A helical minibinder against a gamma-glutamylcyclotransferase-like protein

The surface that the binder covers on this gamma-glutamylcyclotransferase-like protein from Diadema consists of a pocket, lined by strands, loops and helices, and the exposed loops beside it. The binder, a miniprotein of 67 residues, lays two helices across those loops and extends its C-terminal tail into the pocket. All structures and outcomes here are predictions, with no experimental affinity data behind them.

Target sequence: MEASADDTFLYFGFGSNLLLERIKLKNPTAVFVDVAFLTNYKLCFGNTIGSRWHGGAASIMESEGDTVWGVVWRLKQTDLPSLDDQEGKDEVYNRLQVTVQSQERVKYTCWTYQMIHLIEELPSPQYLLVIRKGAEQNKLPEDYRKWLYSIPDNGYDGDVEILHALDI

Starting binder: SEEEERERREESKRGLLREILRILREALAAGEDPDDVALEPADPDEASLIQLARALVRRGDRLDFGV

A model of the two together, with the target as the first chain:
């Protein structure tokens, strides 16, 4: 089934799904729409001792005055169950609807994900690498990209199999 | 300070989550259903940590969140 505007949804990615190669691994119908920001949230990391990322996974939390930048992707409606499964919907993350806007102030109503109960954990260097590469690939604002490079990691120096598929 | 107390609470929660995960994973390795392991939460926050731990154990190696 081909994607069309009637059979698609918008998804706001702010973690490893910033990188096209990453989101397409599990969501091959993903198409870039725009770069946008979500106001009054901040990027955070947690929960995932034992995950394939070997560190905290990205989330967002309400934080007045803060901003999360990300990518708006369009996906086929038929991919929604797979995306929900990837994100552990209703067990690890909740899916929620947000309104984000571009620098040109175009507004998008998107699905996104937020951890149900965040316990802060540092991300692995490999996880941050994917996030940072996605931010560079999509030209997120320079000040935001600089801030991403300031995020501390947990020093994990082992293999992260997911990176083998990403050619980065 | 209030930030220091918040950090101590977060570190305590991380420790508790790790301990719960260890218990559940040991039960799984022994052939038990982790959901049948009796864990009595002291409060709602601990109950939430137990729920999270059970979810993480159930998903195992399938955890590669994209968001």
């Amino acid at each position: 089934m081909e994607a069309s505007a009637d059979d698609t949804f918008l998804y706001f990615g702010f973690g490893s799904n910033l990188l096209l190669e990453r989101i397409k691994l599990k969501n091959p119908t993903a198409v870039f729409v725009d770069v946008a920001f979500l106001t009054n949230y901040k990027l955070c990391f947690g929960n995932t001792i034992g995950s394939r990322w070997h560190g905290g996974a990205a989330s967002i939390m309400e934080s007045e005055g803060d901003t999360v930048w990300g990518v708006v992707w369009r996906l086929k409606q038929t991919d929604l169950p797979s995306l929900d499964d990837q994100e552990g919907k209703d067990e690890v993350y909740n899916r929620l609807q947000v309104t984000v806007q571009s620098q040109e102030r175009v507004k998008y109503t998107c699905w996104t994900y937020q951890m149900i109960h965040l316990i802060e954990e540092l991300p692995s260097p490999q996880y941050l690498l994917v996030i940072r590469k996605g931010a560079e690939q999509n030209k997120l604002p320079e000040d935001y990209r600089k801030w991403l490079y300031s995020i501390p990691d947990n020093g994990y120096d082992g293999d992260v199999e997911i990176l083998h598929a990403l050619d980065i | 300070s209030e930030e220091e107390e918040r950090e101590r609470r977060e570190e305590s929660k991380r420790g508790l989550l790790r301990e719960i995960l260890r218990i559940l994973r040991e039960a799984l390795a022994a052939g038990e259903d982790p959901d049948d392991v009796a864990l009595e939460p002291a409060d709602p926050d601990e109950a939430s940590l137990i729920q999270l731990a059970r979810a993480l154990v159930r998903r195992g190696d399938r955890l590669d969140f994209g968001v």

The binder's first helix meets target I49 and I119 to E121, its second runs past target H117 and E91, and its tail ends near target F14, Y93 and Y113. Each trial makes substitutions in the running best, initially the starting binder, and is compared with it. Substitutions are carried forward only when a variant becomes the running best.

Trial 1 combines D64->S and V67->Q, and the variant's predicted interaction loses strength against the running best. Serine hydrogen-bonds to target R22 but gives up the aspartate's salt bridges to target K26 and R52. Glutamine stays in the valine's pocket, adding a hydrogen bond to target E87 while the backbone bond to target Y11 disappears. Either substitution could be responsible.

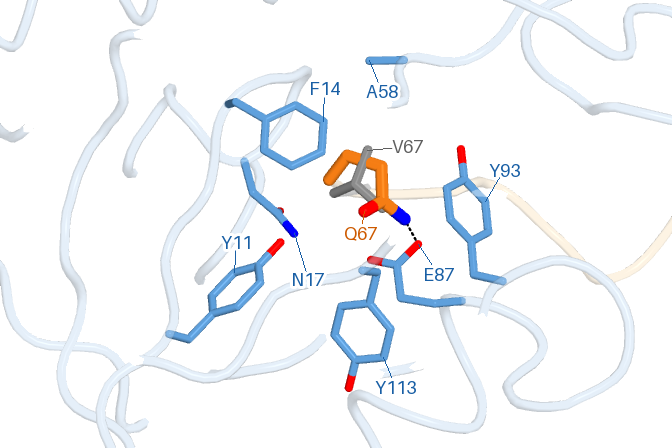
V67->Q among target Y11, F14, E87, Y93 and Y113, with the old side chain gray, the new one orange and target residues blue. Throughout, dashed lines are the polar contacts of just the one model drawn; the text goes by what most predictions agree on, which may be fewer bonds.

Trial 2 makes Q51->K in the second helix, and predicted affinity is essentially unchanged. Neither side chain holds a steady contact with the target, which probably explains why the added charge matters little. The starting binder remains the running best.

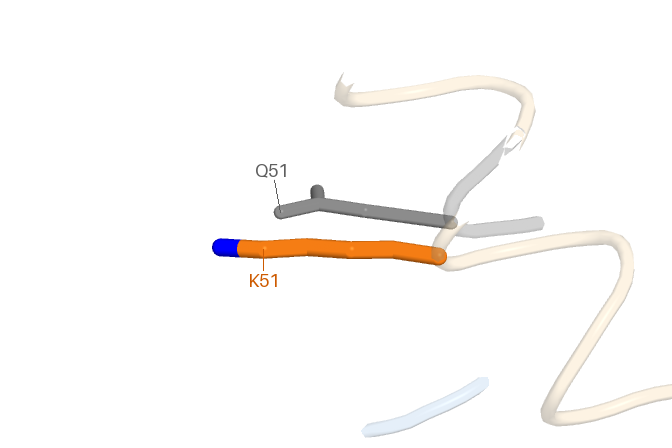
Q51->K, with no target residue near enough to draw.

In trial 3, modeling suggests that with R25->Q and A55->M the binder loses affinity. The arginine only grazes target I49 and G50, and glutamine makes no lasting contact. Methionine rests against target E91 as alanine does, while binder L52 and R59 lose contacts with target N47 and G88. The larger side chain may disturb the seating of the second helix, but its effect is not isolated.

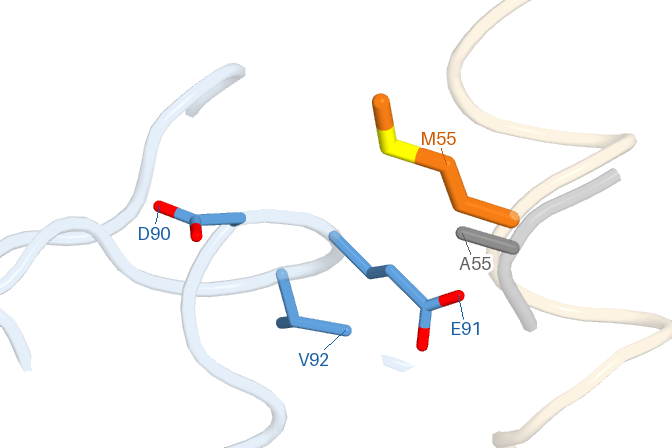
A55->M beside target D90, E91 and V92.

Under L17->P and D45->L, in trial 4, the interface is expected to become weaker. Position 45 has no steady contact either way. Binder L17 lies against target I119, and proline loses that hydrophobic contact. Proline also lacks the amide hydrogen that a helix needs, so distortion of the first helix is a plausible cause, consistent with binder E10 and R14 losing contacts to target E120 and E121.

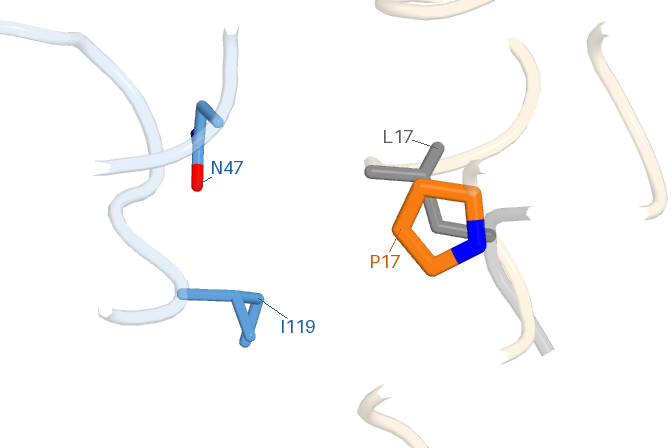
L17->P near target N47 and I119.

Trial 5 introduces G66->L in the tail, and the modeled interaction loses strength. Glycine binds through its backbone to target S16, N17 and E87. Leucine keeps the bonds to S16 and N17 but loses the one to E87, and neighboring binder V67 no longer presses against that glutamate. The site seems to suit glycine's small size and conformational freedom.

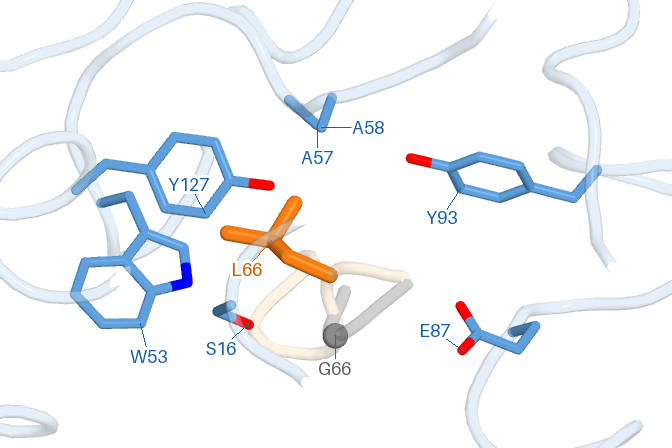
G66->L among target S16, W53, E87, Y93 and Y127.

In trial 6, predicted affinity after E10->Q is improved. The glutamate hydrogen-bonds to the backbone of target E120 but brings its negative charge close to that residue's own. Glutamine keeps the bond and settles against E120 without the charge, so relief of repulsion is the likely explanation. Nearby, binder R14 gains a salt bridge to target E121. This variant becomes the running best, and Q10 is carried forward.

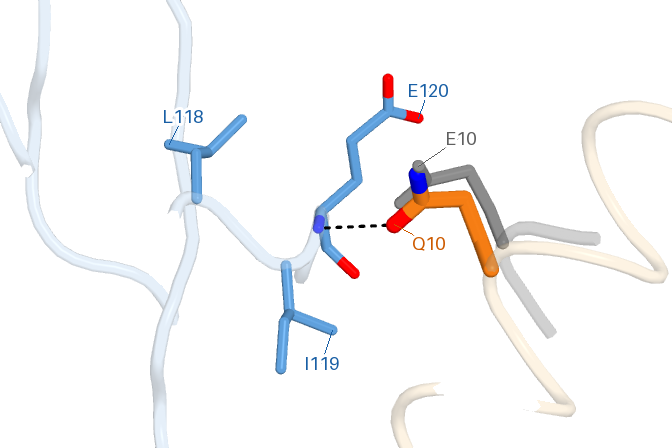
E10->Q beside target L118, I119 and E120.

For trial 7, modeling suggests that upon R14->L the binder loses affinity. Arginine lies along target I119 and E121, hydrogen-bonds to the backbone of E120 and pairs with the charge of E121. Leucine keeps the nonpolar contacts and adds target I49, but can form neither polar link. Hydrophobic contact alone appears a poor exchange beside this acidic loop.

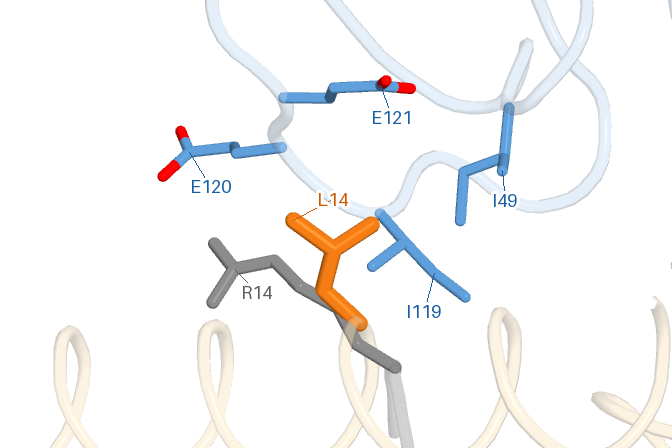
R14->L with target I49, I119, E120 and E121.

Under Q10->Y together with R14->L, in trial 8, the interface is predicted to become much weaker. Leucine again forfeits the arginine's polar links, and tyrosine trades the glutamine's hydrogen bond to target E120 for contact with target I119. Binder R6 also loses its salt bridge to E120. Since the setback exceeds that of R14->L alone, tyrosine probably adds to the cost.

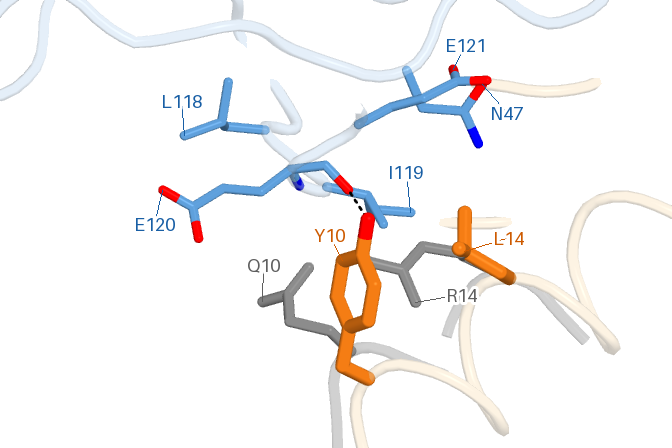
Q10->Y and R14->L near target N47, I119, E120 and E121.

Trial 9 pairs R18->P with L56->M, and the computed interaction loses strength. Both original residues only brush target I49 in the running best. Methionine reaches target G50 and S51, whereas proline makes no steady contact. Binder Q10, R14 and L17 each lose a contact, which would fit a first helix disturbed by proline, although methionine may contribute.

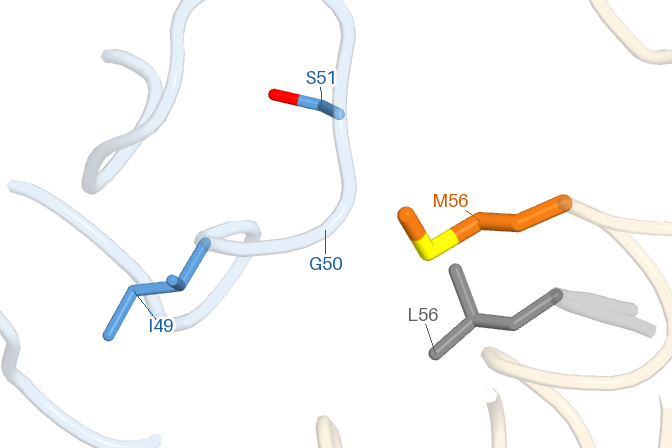
L56->M beside target I49, G50 and S51.

In trial 10, predicted affinity after L17->E is greatly reduced. Leucine sits between the hydrophobic side chains of target I49 and I119. Glutamate still touches I49 and hydrogen-bonds to target N47, but it leaves I119 and approaches the like charge of target E121. Lost hydrophobic contact and new repulsion probably act together.

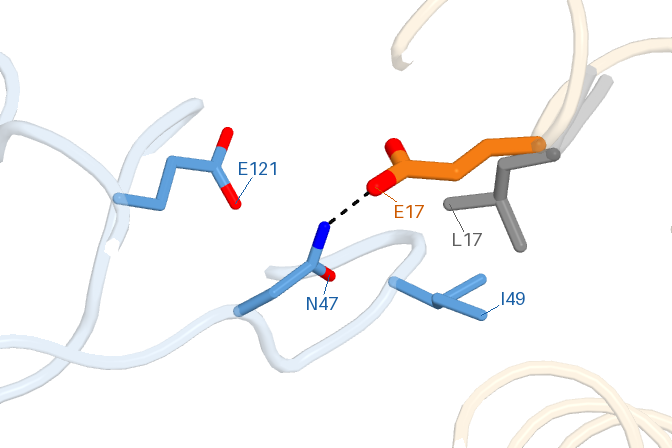
L17->E near target N47, I49 and E121, with the old binder laid onto the new pose.

Modeling of trial 11 suggests that with R58->L and V67->Q the binder loses affinity. Leucine abandons the arginine's salt bridge to target E91. Glutamine preserves the valine's pocket contacts, this time including target Y11, and again hydrogen-bonds to target E87. The missing salt bridge is one explanation, but V67->Q also features in the setback of trial 1, and a polar amide may suit this aromatic pocket poorly.

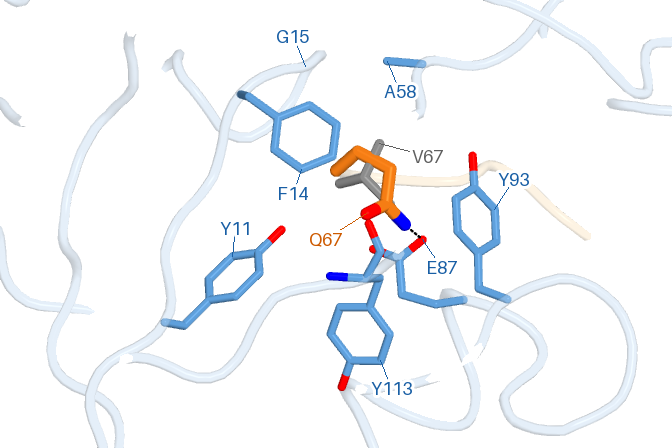
V67->Q among target Y11, F14, G15, E87, Y93 and Y113.

Under R59->N and D64->H, in trial 12, the modeled interface becomes weaker. Binder R59 forms salt bridges with target D85 and E91, while asparagine offers a neutral hydrogen bond to E91 and contact with target V92. Binder D64 pairs with target R22, K26 and R52, while histidine lies against R52, W53 and I162 without those salt bridges. Both substitutions remove a complementary charge, and their costs cannot be separated.

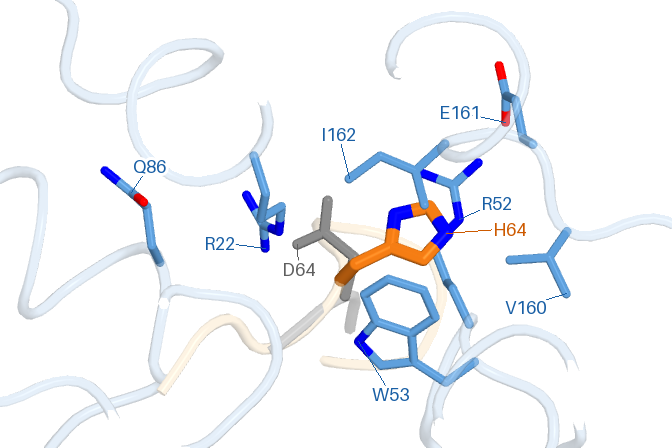
D64->H among target R22, R52, W53 and I162.

Trial 13 makes D64->E, and the predicted interaction keeps about the strength of the running best. Glutamate retains the salt bridges to target K26 and R52, though it loses the one to R22 and the backbone bond to target W53. Alongside the serine and histidine variants, this suggests that negative charge matters more here than exact length. The running best keeps D64.

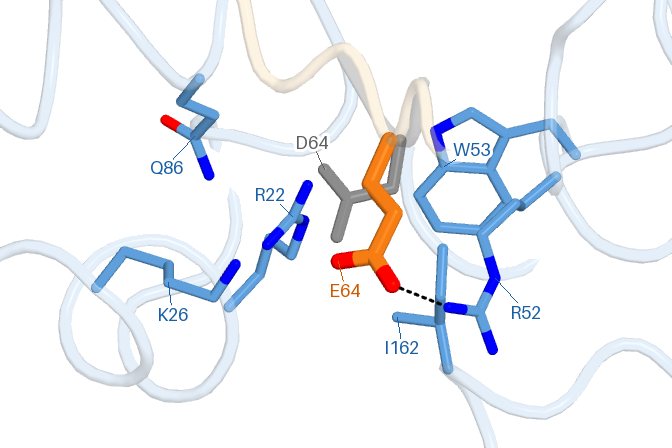
D64->E among target R22, K26, R52, W53 and I162.

In trial 14, predicted affinity after L21->Q and S48->I is improved. Glutamine gives up the leucine's contact with target I49. Isoleucine replaces the serine's hydrogen bond to target H117 with a larger nonpolar surface against that residue. Binder R18 now reaches target I49 and E121, and binder L56 meets target N47. A better fit at H117 or a reseating of the helices could explain the gain, and neither substitution can take sole credit. Both are carried forward in the new running best.

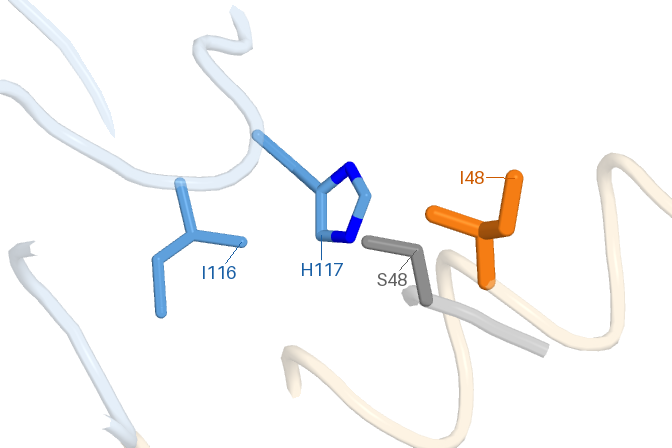
S48->I beside target I116 and H117.

For trial 15, modeling suggests that upon L17->W and L52->S the binder loses much affinity. Tryptophan keeps the leucine's contact with target I119, adds I49 and hydrogen-bonds to target N47. Serine exchanges light contacts with target N47, H117 and I119 for a hydrogen bond to the backbone of target E91. These additions bring no net benefit, perhaps because the bulky ring and the loss of a leucine alter how the helices sit.

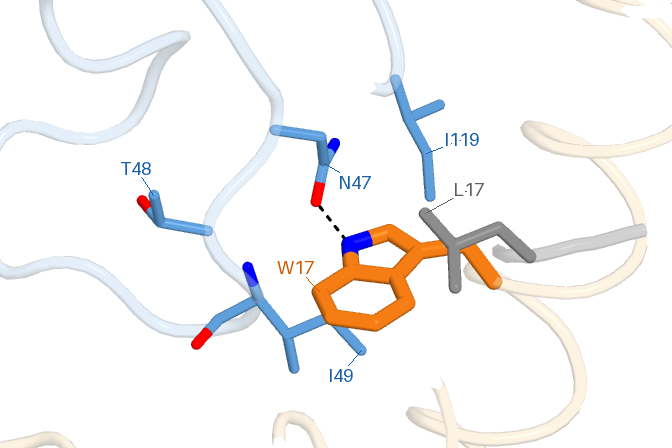
L17->W among target N47, T48, I49 and I119.

Under E46->L and R62->K, in trial 16, the interface is expected to become much weaker. Position 46 has no steady contact before or after, and position 62 stays at the margin, with arginine skimming target R52 and lysine skimming K26 and R52. Binder L56 loses touch with target N47 and V92, but the contacts do not explain so large a drop.

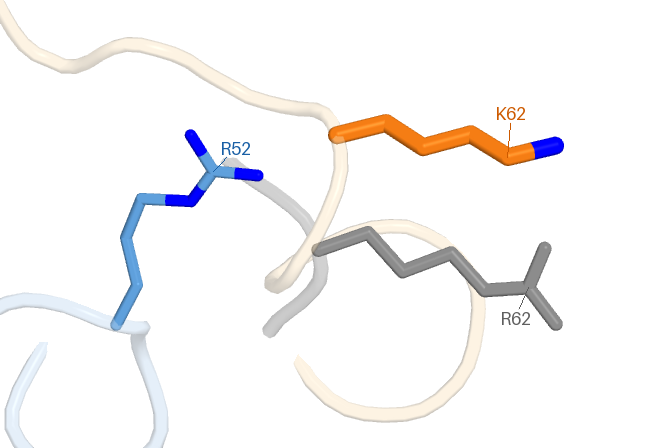
R62->K near target R52.

Trial 17 combines R18->L and I48->L, and the predicted interaction loses a great deal of strength. Binder R18 lies against target I49 and forms a salt bridge with target E121, and leucine does neither. At position 48, leucine touches target H117 as isoleucine does. Losing the arginine is the more evident cause, although the different branching at position 48 may also matter.

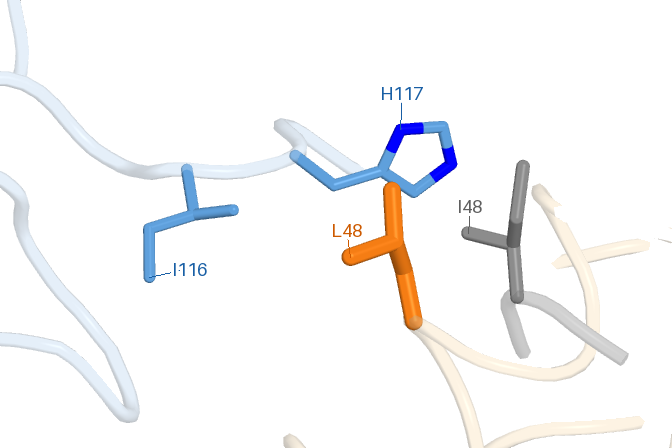
I48->L beside target I116 and H117.

In trial 18, predicted affinity after R59->H is reduced. Arginine bridges target D85 and E91 and hydrogen-bonds to the backbone of D85. Histidine, shorter and mostly uncharged, manages only a hydrogen bond to E91. Together with the asparagine variant, this points to a need for both reach and positive charge.

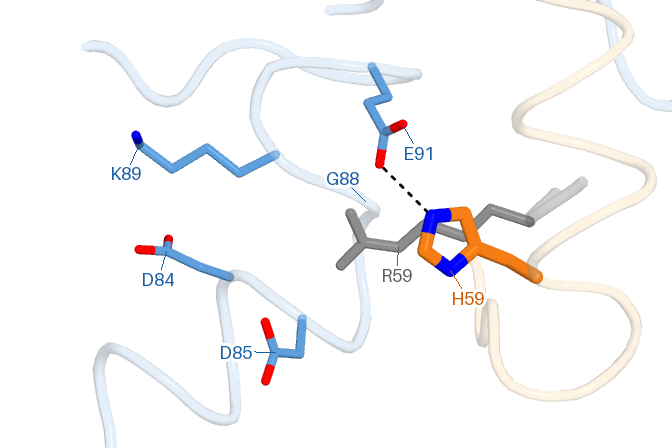
R59->H near target D85, G88 and E91.

Modeling of trial 19 suggests that with L49->F and L56->N the binder loses much affinity. Phenylalanine keeps the leucine's contact with target I119 and adds H117. Asparagine leaves target N47 and V92 for I49. Binder R18 loses its salt bridge to target E121, and binder R59 its bond to the backbone of target D85. Added bulk at one site or polarity at the other may shift both helices.

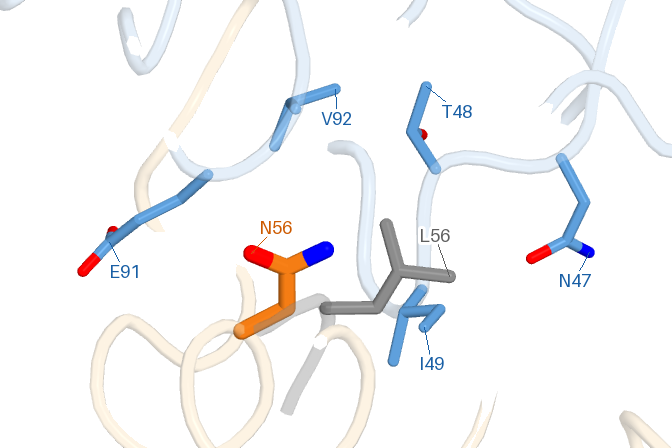
L56->N among target N47, T48, I49, E91 and V92.

The best design overall is that of trial 14, which carries E10->Q, L21->Q and S48->I. It is predicted to bind far better than the starting binder, and its modeled interface is a confident one.

Final binder: SEEEERERRQESKRGLLREIQRILREALAAGEDPDDVALEPADPDEAILIQLARALVRRGDRLDFGV

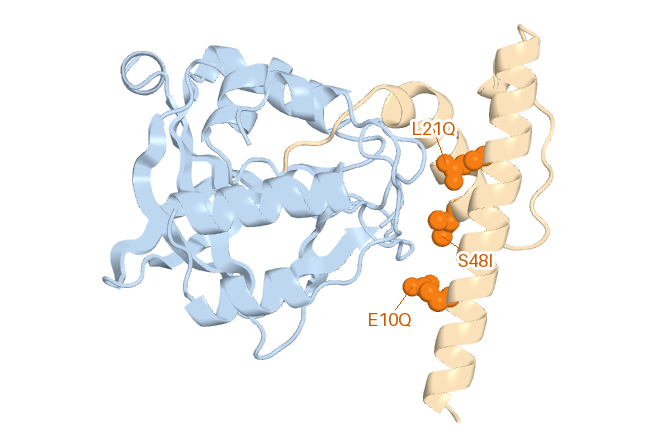
The final complex, with the target pale blue, the binder pale orange and side chains that differ from the start shown as orange spheres.

The predictions favor a tail that binds the target's pocket through its backbone, with glycine at binder position 66. On either side, F65 lies against target V92 and Y93, and V67 against target F14, Y93 and Y113, although F65 is never varied and V67 never varied alone. Position 64 favors an acid, aspartate or glutamate, facing the basic cluster of target R22, K26 and R52.

Along the helices, the predictions favor arginine at binder position 14 beside target E120 and E121, at 59 between target D85 and E91, and probably at 18 beside E121. Position 10 does better with neutral glutamine than with glutamate, even though Q10 is not among the final model's steady contacts. Leucine suits position 17 against target I119. On the evidence of paired substitutions only, moderate aliphatic side chains also suit 48, 49 and 56, against target H117, I119 and V92 respectively, with I48 accompanied by Q21. The predictions disfavor negative charge near target E120 and E121, removal of complementary charges and leucine in place of the tail's glycine, and they cast doubt on proline in the first helix and large aromatic residues beside target I119.